# Substitutions in a nanobody against a DUF86 domain-containing protein

The target is a DUF86 domain-containing protein from Methanobacterium.

Target sequence: MTSNIFLDHILQSIDLIEDYTKDITKEEFLSTGFIHEPVIRRVKIIGESVKNMPCDFKDKYPEIPWETIANVRDVLESGDCDLDVVWETVKDEIPVLKTEILKINEVKITY

Starting nanobody, numbered sequentially along the chain: DVQLVESGGGLVQPGGSLRLSCAASESLESISPIAWYRQGPGEQRELVAVIFHGGATNYADSVKGRFTISRDNAKNMVYLLMSNLRPEDTAVYYCNRIERKPWGQGTQVTVSS

Structure prediction before any mutation:
């Protein structure tokens, strides 16, 4: 557990996303509500955590793609849920976010 | 090939409980997620519960609060504890790796007074 509750929520949601999608094909993801529905919820939680995180903390780590992840949540909230966007987020954006967050020393020690 | 064998079905009165078992031929860690499905008379097979590699679970709305999926990795067993059973829960129950063939024989659950 870090001193930043929003980082803890992000990391927990990333772990769940990885759990839900391990060894799952894109076709299985798109067709299986029991998989993609909880994934969508976790992506939204990540975006909300980023939005609620203090700006001064985010400014210390400009290499972390904060705005990209927050924008995904906004797209998912504003219209029809596009499962291809969710899948791309899981495959392309979430690993980058995880890699950069794990470089934070406090996270590296406790994760 | 992975083999999943269902057991534990039977006849039970409404409001009763039953625990189904799914024995896996391989480590659960290598074959997750594992789900329970059911197929009632004249109905399509439907997913009712899933347990993922890290232990997260999800349920169909029709069984939430009544069914619990769990596992024992040391025994390579997945379970479905069914409580407060209703006649509409009558079905053949199958465990499977998210619709991967072949399906097992299933185990019959009949809820009747």
């Amino acid at each position: 557990m870090t001193s930043n509750i929003f980082l803890d929520h992000i990391l927990q949601s990333i772990d769940l996303i990885e759990d839900y999608t391990k060894d799952i094909t894109k076709e299985e993801f798109l067709s299986t509500g029991f998989i993609h529905e909880p994934v969508i919820r976790r992506v939204k939680i990540i975006g909300e955590s980023v939005k609620n995180m203090p700006c001064d903390f985010k400014d210390k780590y400009p290499e972390i793609p904060w705005e990209t992840i927050a924008n995904v949540r906004d797209v998912l909230e504003s219209g029809d849920c596009d499962l291809d966007v969710v899948w791309e987020t899981v495959k392309d954006e979430i690993p980058v976010l995880k890699t950069e967050i794990l470089k934070i020393n406090e996270v590296k020690i406790t994760y | 090939d992975v083999q999943l064998v269902e057991s534990g079905g039977g006849l039970v009165q409404p409001g009763g409980s039953l625990r189904l078992s799914c024995a896996a031929s391989e480590s659960l860690e290598s074959i997750s997620p594992i789900a329970w499905y059911r197929q009632g008379p004249g109905e399509q097979r439907e997913l009712v519960a899933v347990i993922f590699h890290g232990g997260a679970t999800n349920y169909a709305d029709s069984v939430k609060g009544r069914f619990t999926i769990s596992r024992d990795n040391a025994k390579n067993m997945v379970y479905l504890l069914m409580s407060n059973l209703r006649p509409e829960d009558t079905a053949v129950y199958y465990c499977n790796r998210i619709e991967r063939k072949p399906w097992g024989q299933g185990t019959q659950v009949t809820v009747s007074s």

All structures and binding outcomes described here are computed predictions; nothing has been measured.

## G54R and A56S

Our first variant carries two CDR2 substitutions, G54R and A56S, and it is predicted to bind about as well as the starting design, which remains the current lead. G54 makes a backbone hydrogen bond to the target's D19. R54 keeps it, and its side chain adds a salt bridge with E18 and a hydrogen bond to the backbone of D15. At 56, alanine's packing on Y20 gives way to a serine hydrogen bond with D19. Arginine's positive charge suits this acidic stretch of the target, yet the contacts don't explain why no gain follows.

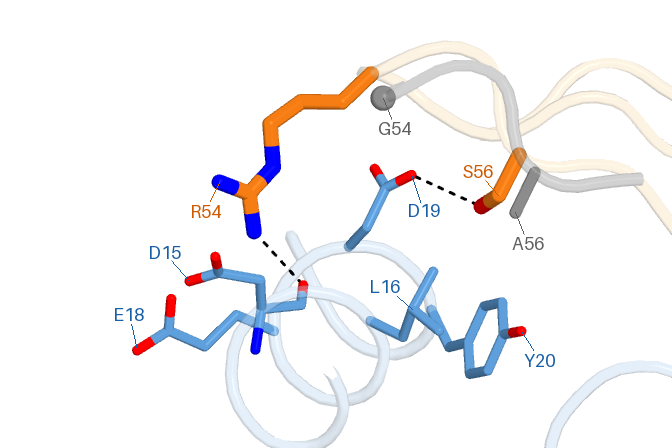
Close-up of G54R and A56S, with old side chains gray, new ones orange, and target residues including D15, E18 and D19 blue. Each close-up shows one of several predicted models, with close polar atoms joined by dashes; the text goes by what most predictions agree on, which may be fewer bonds.

## A56S

Now A56S on its own, again in CDR2. This variant also ranks level with the current lead in the predictions, so nothing is carried forward. The small nonpolar side chain of A56 rests on Y20 of the target, whereas S56 hydrogen-bonds to D19. One plausible reading is that a polar contact gained roughly pays for a nonpolar one lost.

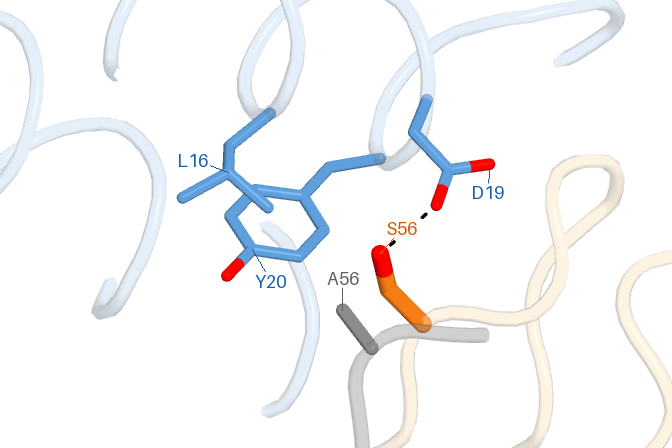
Close-up of A56S beside target residues L16, D19 and Y20.

## E29Y and F52H

Next come E29Y in CDR1 and F52H in CDR2. The pair is predicted to bind worse than the current lead, which stays. E29 has no steady contact with the target, but F52 lies against D19, Y20 and I35. The model can't place this variant reliably, so there are no new contacts to read. Histidine is more polar than phenylalanine, which may suit the nonpolar part of this surface less well, though the two substitutions can't be separated.

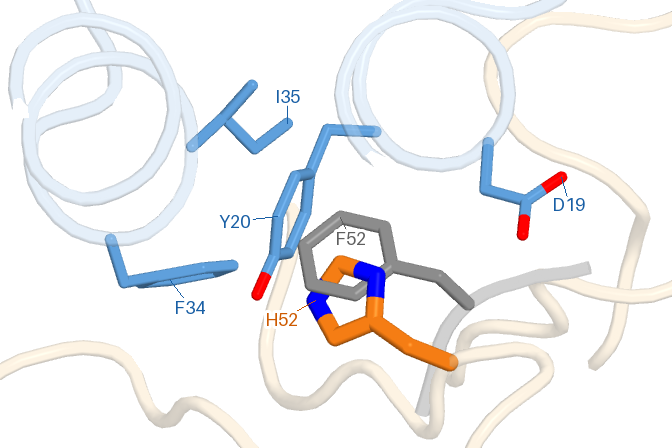
Close-up of F52H with target residues D19, Y20, F34 and I35.

## F52L, G54R and N58F

Here three CDR2 positions change together: F52L, G54R and N58F. Again the variant ranks worse by prediction, and the current lead holds. In that lead, F52 covers D19, Y20 and I35, G54 holds D19 through its backbone, and the N58 side chain hydrogen-bonds to the backbone of F34 while also packing on that residue. The variant's placement is too uncertain to show what replaces these contacts. Leucine is nonpolar but not aromatic, so lost aromatic contact at 52 may contribute; the other two changes could matter as much.

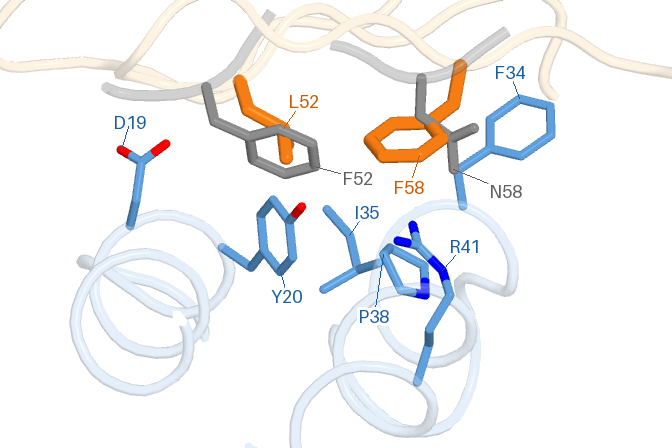
Close-up of F52L and N58F near target residues D19, Y20, F34 and I35.

## G54K and A56P

Back to positions 54 and 56, this time with G54K and A56P. This variant is predicted to bind better, and it becomes the current lead. K54 keeps the backbone hydrogen bond to D19 and now lays its side chain against the same residue. P56 packs on Y20, as alanine did. A positive side chain beside an acidic one is a sensible match, and proline keeps the contact with Y20 nonpolar. The two arrive together, so neither can claim the gain.

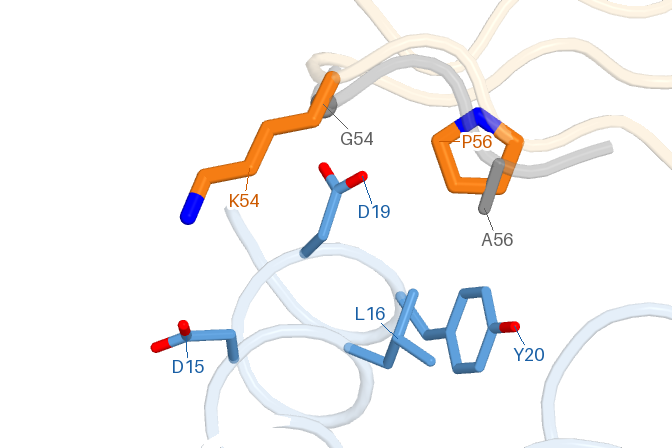
Close-up of G54K and A56P around target residues D15, D19 and Y20.

## G55P, N58E and R100S

Three substitutions follow: G55P and N58E in CDR2, and R100S in CDR3. Predicted binding is far worse, and the lead is unchanged. G55 only grazes D19, but N58 engages F34, and R100 does two jobs, forming a salt bridge with E28 and a side-chain hydrogen bond to the backbone of D23. No dependable arrangement emerges for the variant. Serine has no charge to offer E28, which may be part of the cost, but the trial doesn't isolate it.

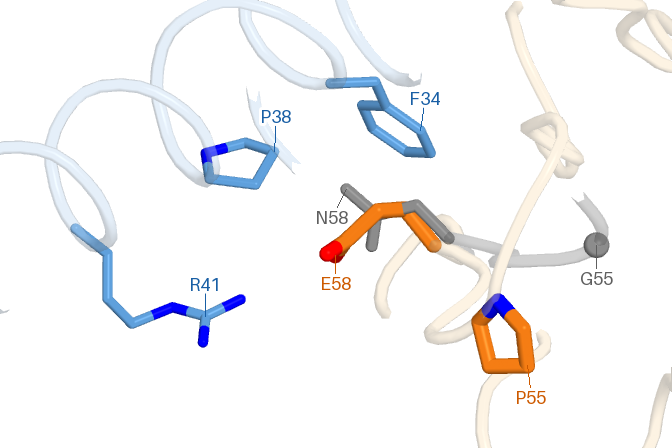
Close-up of G55P and N58E with target residues F34, P38 and R41.

## S30D, N58V and E99K

This variant combines S30D in CDR1, N58V in CDR2 and E99K in CDR3. It ranks better in the predictions and replaces the current lead. S30 had no steady contact; D30 forms both a backbone hydrogen bond and a salt bridge with the target's K22. V58 gives up asparagine's hydrogen bond to the F34 backbone but still packs on F34. Residue 99 touches nothing steadily before or after, while F52 gains contact with D19. The new opposite-charge pair at K22 is a likely contributor, though the three changes share the credit.

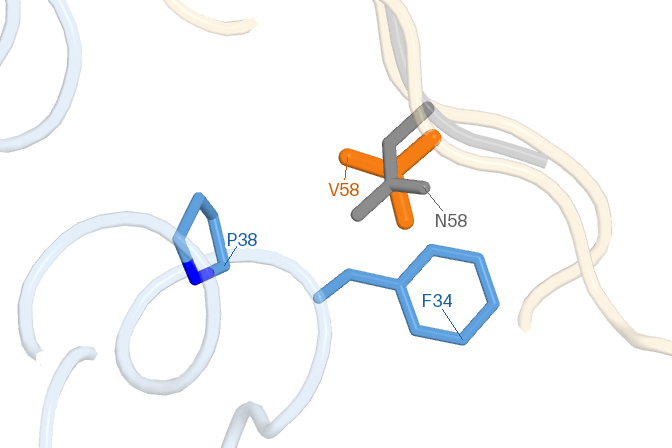
Close-up of N58V against target residues F34 and P38.

## D30I, I31Y and F52N

Now D30I and I31Y in CDR1, with F52N in CDR2. The result is a far worse predicted rank, so the current lead stays in place. D30 pairs with K22, I31 sits loosely near K22 and D23, and F52 spans D19, Y20 and I35. The variant's own contacts can't be trusted. Isoleucine can't pair with a lysine's charge, and asparagine is smaller and more polar than phenylalanine; either loss could hurt, and the data don't divide the blame.

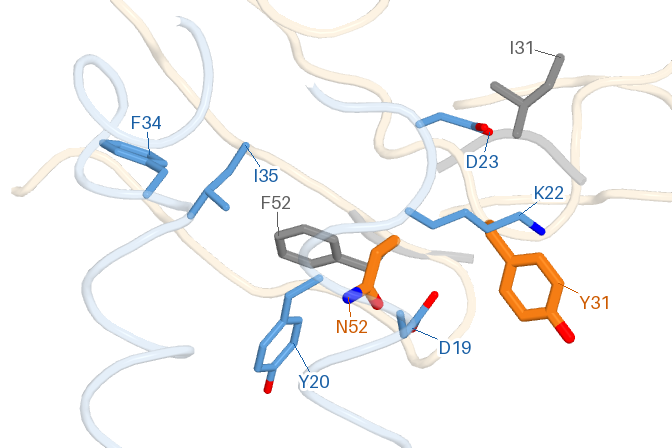
Close-up of I31Y and F52N, laid onto the earlier design's pose, near target residues D19, Y20, K22 and I35.

## S32A, P33K and V58Y

In this variant, S32A and P33K alter CDR1 while V58Y alters CDR2. Predicted binding drops a long way, and the lead carries on unchanged. S32 lies close to D19, K22 and D23 without settling on any; A32 packs on K22. P33 rests on I24, but K33 turns to I35 and hydrogen-bonds to the backbone of K22. Y58 still packs on F34, and K54 even gains a salt bridge with D15. Meanwhile I98 loses E28, T32 and I35. Replacing nonpolar proline with charged lysine may disturb this area, though three changes are in play.

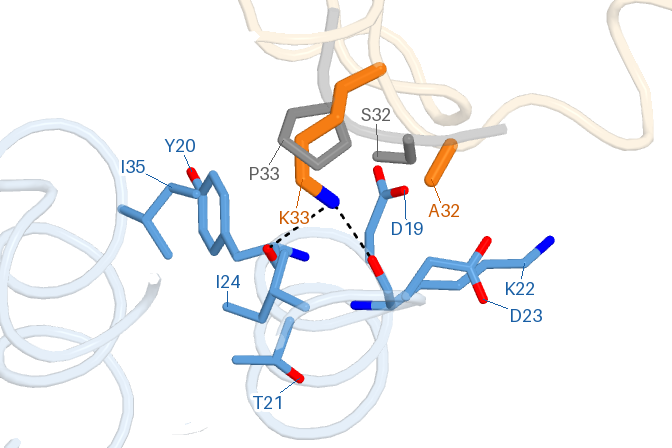
Close-up of S32A and P33K with target residues K22, D23, I24 and I35.

## S32R and P56Y

S32R in CDR1 joins P56Y in CDR2. This pair also ranks far worse by prediction and is not carried forward. R32 forms a salt bridge with D19 but crowds K22, which has the same charge. Y56 still packs on Y20 and reaches P38 as well. Elsewhere, K54 gains a salt bridge with D15, while F52 loses D19 and I98 loses E28. Repulsion between R32 and K22 may offset the new attraction, but a share of the penalty could belong to Y56.

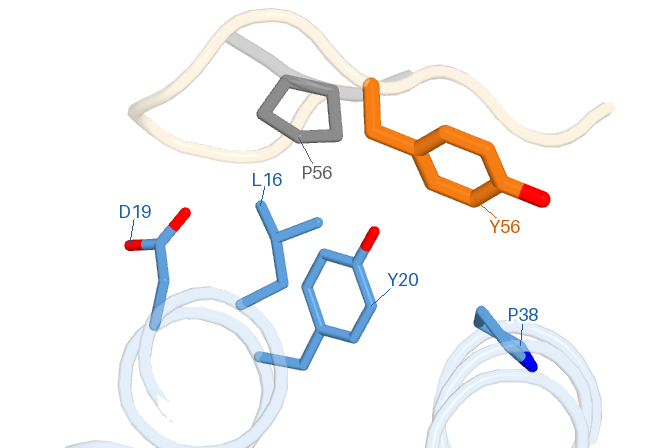
Close-up of P56Y beside target residues D19, Y20 and P38.

## K54G and V58N

Two CDR2 positions return to their starting residues here: K54G and V58N. The variant is predicted to bind worse than the current lead, which we keep. G54 retains the backbone hydrogen bond to D19 but loses the lysine side chain's contact there. N58 regains its hydrogen bond to the F34 backbone and still packs on F34. So an added hydrogen bond doesn't rescue the pair; losing a positive side chain beside D19 may outweigh it.

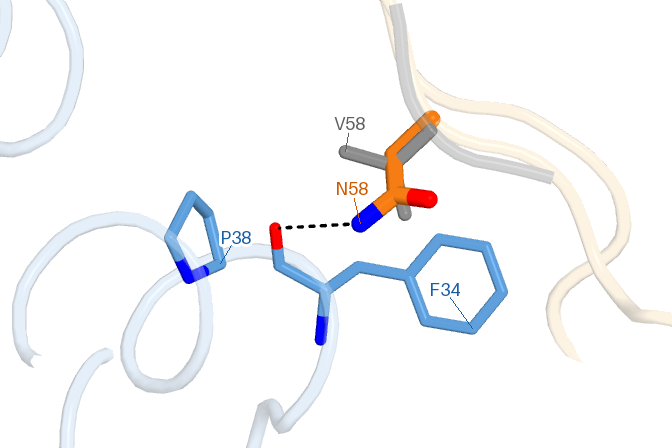
Close-up of V58N with target residues F34 and P38.

## I31Y and V58W

Consider I31Y in CDR1 with V58W in CDR2. The computed ranking puts this variant level with the current lead, so the lead doesn't change. Y31 touches D23 only lightly, much as isoleucine did, and W58 packs on F34 as valine does. Around them contacts trade places: F52 and I98 gain F34, while P33 loses I24 and I98 loses E28 and T32. Tryptophan's large aromatic surface is compatible with F34, and the gains and losses may simply balance.

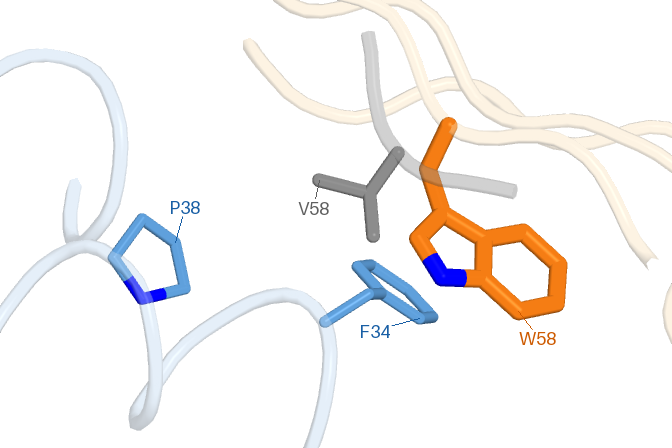
Close-up of V58W against target residues F34 and P38.

## V50S

A single CDR2 substitution now, V50S. Predicted binding gets worse, and the current lead remains. V50 packs on F34; S50 makes only slight contact with it, although P33 picks up I35. Serine is smaller and more polar than valine, so it probably offers F34 a poorer nonpolar partner. With nothing else changed, the loss can be assigned to this position.

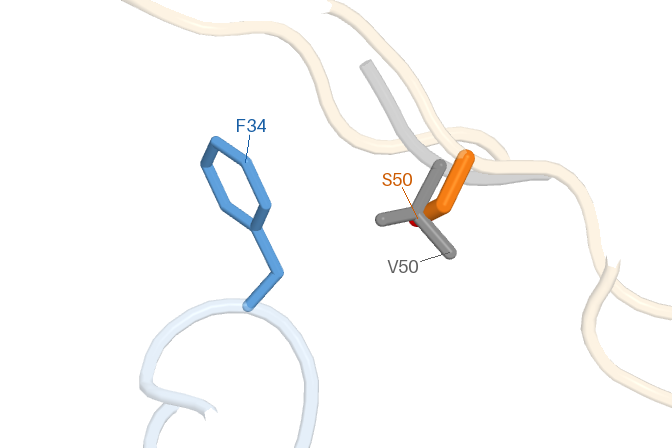
Close-up of V50S facing target residue F34.

## Y59V, I98Y and R100V

Y59V in CDR2 comes with I98Y and R100V in CDR3. The variant ranks far worse in the predictions, leaving the lead as it was. Y59 barely reaches F34, but I98 packs on E28, T32 and I35, and R100 binds E28 and the D23 backbone. The modelled placement is unreliable, so the new side chains' contacts are unknown. Valine can't supply R100's charge, a plausible cost, but not one this combination isolates.

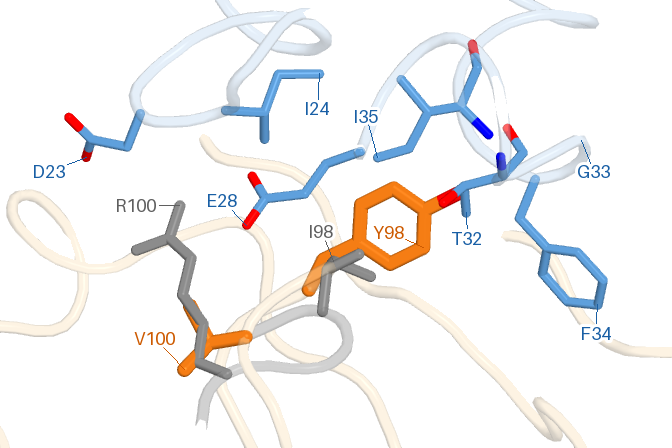
Close-up of I98Y and R100V, laid onto the earlier design's pose, near target residues D23, E28, T32 and I35.

## D30S, P56S and R100Y

This time D30S, P56S and R100Y change CDR1, CDR2 and CDR3 at once. Predicted binding is far worse, and the current lead survives. S30 and Y100 have no steady target contact, so the pairings with K22 and E28 both vanish. S56 hydrogen-bonds to D19 through backbone and side chain instead of packing on Y20. The whole pose shifts: V58 moves onto Y20 and P38, H53 gains K22, P33 loses I24, and I98 loses E28 and T32. Two missing charge pairs may explain much of this, without showing which matters more.

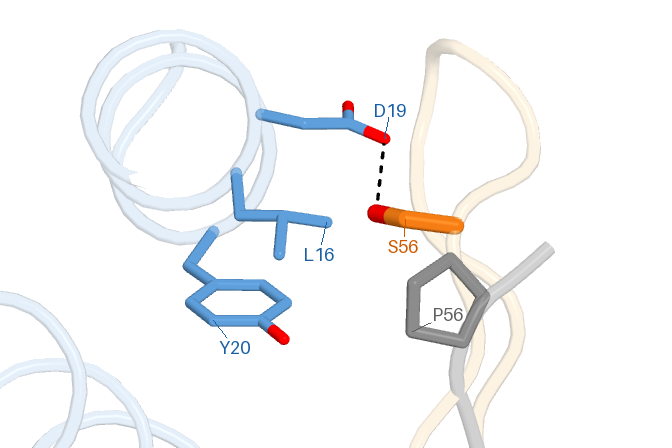
Close-up of P56S with target residues L16, D19 and Y20.

## S32G

We return to CDR1 for S32G alone. This variant is predicted to bind far better, and it becomes the current lead. S32 hovers near D19, K22 and D23, whereas G32 makes a backbone hydrogen bond to D23. H53 also gains packing on K22. Glycine has no side chain to accommodate, which may let the loop settle against D23. Here the gain does belong to one substitution.

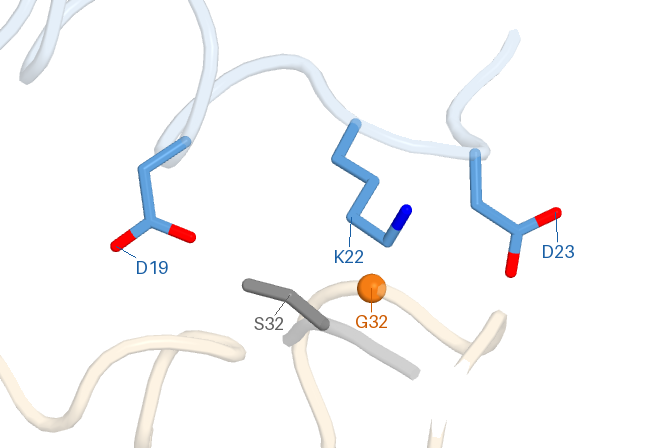
Close-up of S32G near target residues D19, K22 and D23.

## V50I

In CDR2, V50I is the only change. It is predicted to bind about as well as the current lead, so valine stays. I50 packs on F34 and also reaches I35, while A60 gains contact with F34. Isoleucine keeps the side chain nonpolar, which fits the unchanged rank; why the extra contacts bring no gain isn't clear from the model.

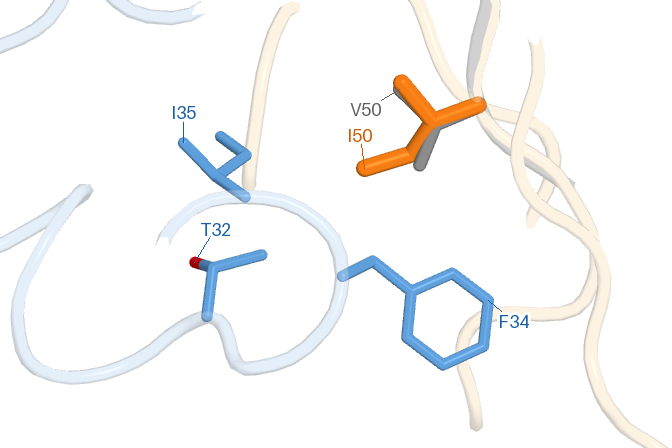
Close-up of V50I with target residues T32, F34 and I35.

## P33E and H53N

P33E in CDR1 is paired with H53N in CDR2. The predictions rank this variant far worse, and the lead is kept. P33 packs on I24; H53 packs on K22 and holds D19 through its backbone. No trustworthy pose shows what E33 and N53 do instead. A charged glutamate is a poor substitute for proline against nonpolar I24, which may contribute, but H53N remains a possible cause too.

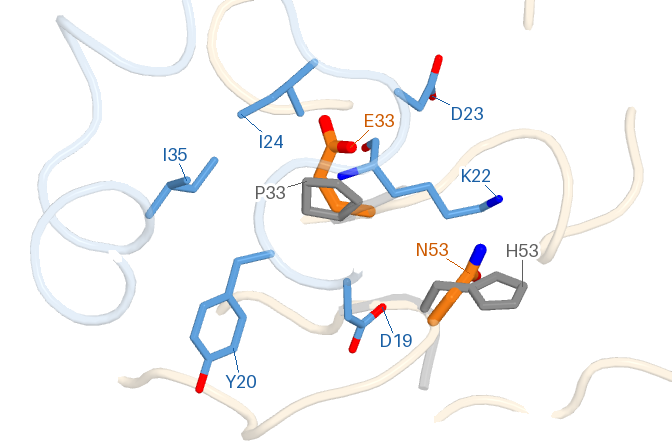
Close-up of P33E and H53N, laid onto the earlier design's pose, with target residues D19, K22 and I24.

## R100K

Finally, R100K in CDR3, by itself. It is predicted to bind worse, so arginine stays in the lead. K100 keeps the salt bridge with E28 and the hydrogen bond to the D23 backbone, and K99 even gains hydrogen bonds to S31. Yet H53 loses K22, and I98 swaps E28 for I24. Both residues are positive, so charge alone can't explain the drop; the lost neighboring contacts may play a part.

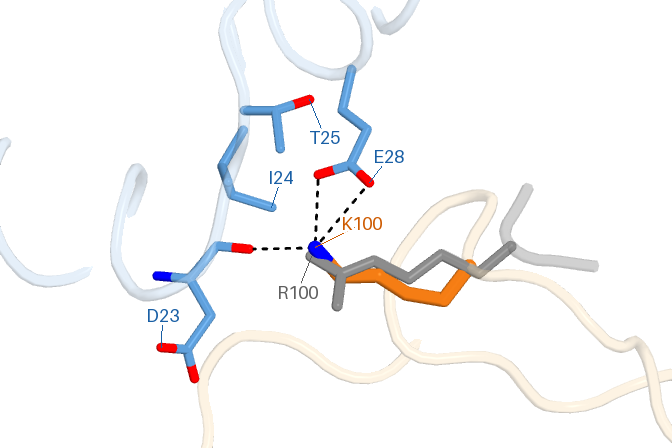
Close-up of R100K beside target residues D23, I24 and E28.

## The overall best

The best design is the S32G variant, which combines S30D, S32G, G54K, A56P, N58V and E99K. It is predicted to bind far better than the starting nanobody.

Final sequence: DVQLVESGGGLVQPGGSLRLSCAASESLEDIGPIAWYRQGPGEQRELVAVIFHKGPTVYADSVKGRFTISRDNAKNMVYLLMSNLRPEDTAVYYCNRIKRKPWGQGTQVTVSS

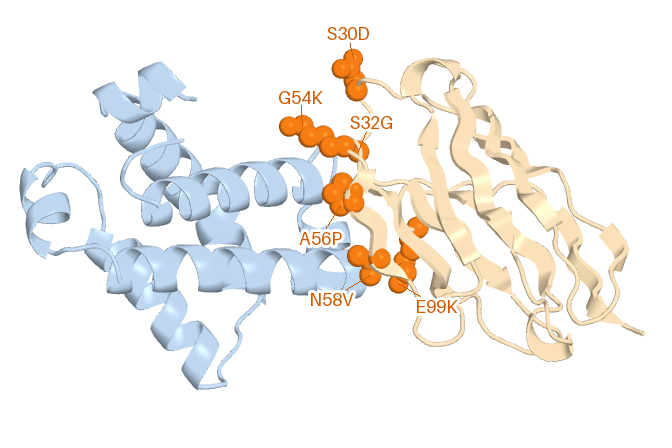
The whole final complex, with the target pale blue, the binder pale orange, and side chains that differ from the start as orange spheres.

## What this target wants from a binder

The predictions favor a nonpolar center ringed by matched charges. F34 wants nonpolar partners. At 50, valine and isoleucine rank alike and serine alone ranks worse. At 58, valine sits in the best design and tryptophan is tolerated alongside I31Y; glutamate, phenylalanine and tyrosine appear only in losing combinations. Keep F52 against D19, Y20 and I35: histidine, leucine and asparagine all coincide with losses, though never alone.

For the acidic D19, lysine at 54 is favored, with its benefit still tied to neighboring changes. Proline at 56 keeps nonpolar contact with Y20, but it too was never tested alone. D30 offers K22 an opposite charge, and both variants that remove it rank far worse, amid other changes.

The clearest lessons come from single substitutions. Glycine at 32 is strongly favored, with its backbone reaching D23. Arginine at 100 is preferred even over lysine, so keep it facing E28 and the D23 backbone. P33 and I98 are best left nonpolar, on less certain evidence. Above all, avoid trading nonpolar contacts for polar ones around F34, and don't assume that an extra hydrogen bond or salt bridge means better predicted binding.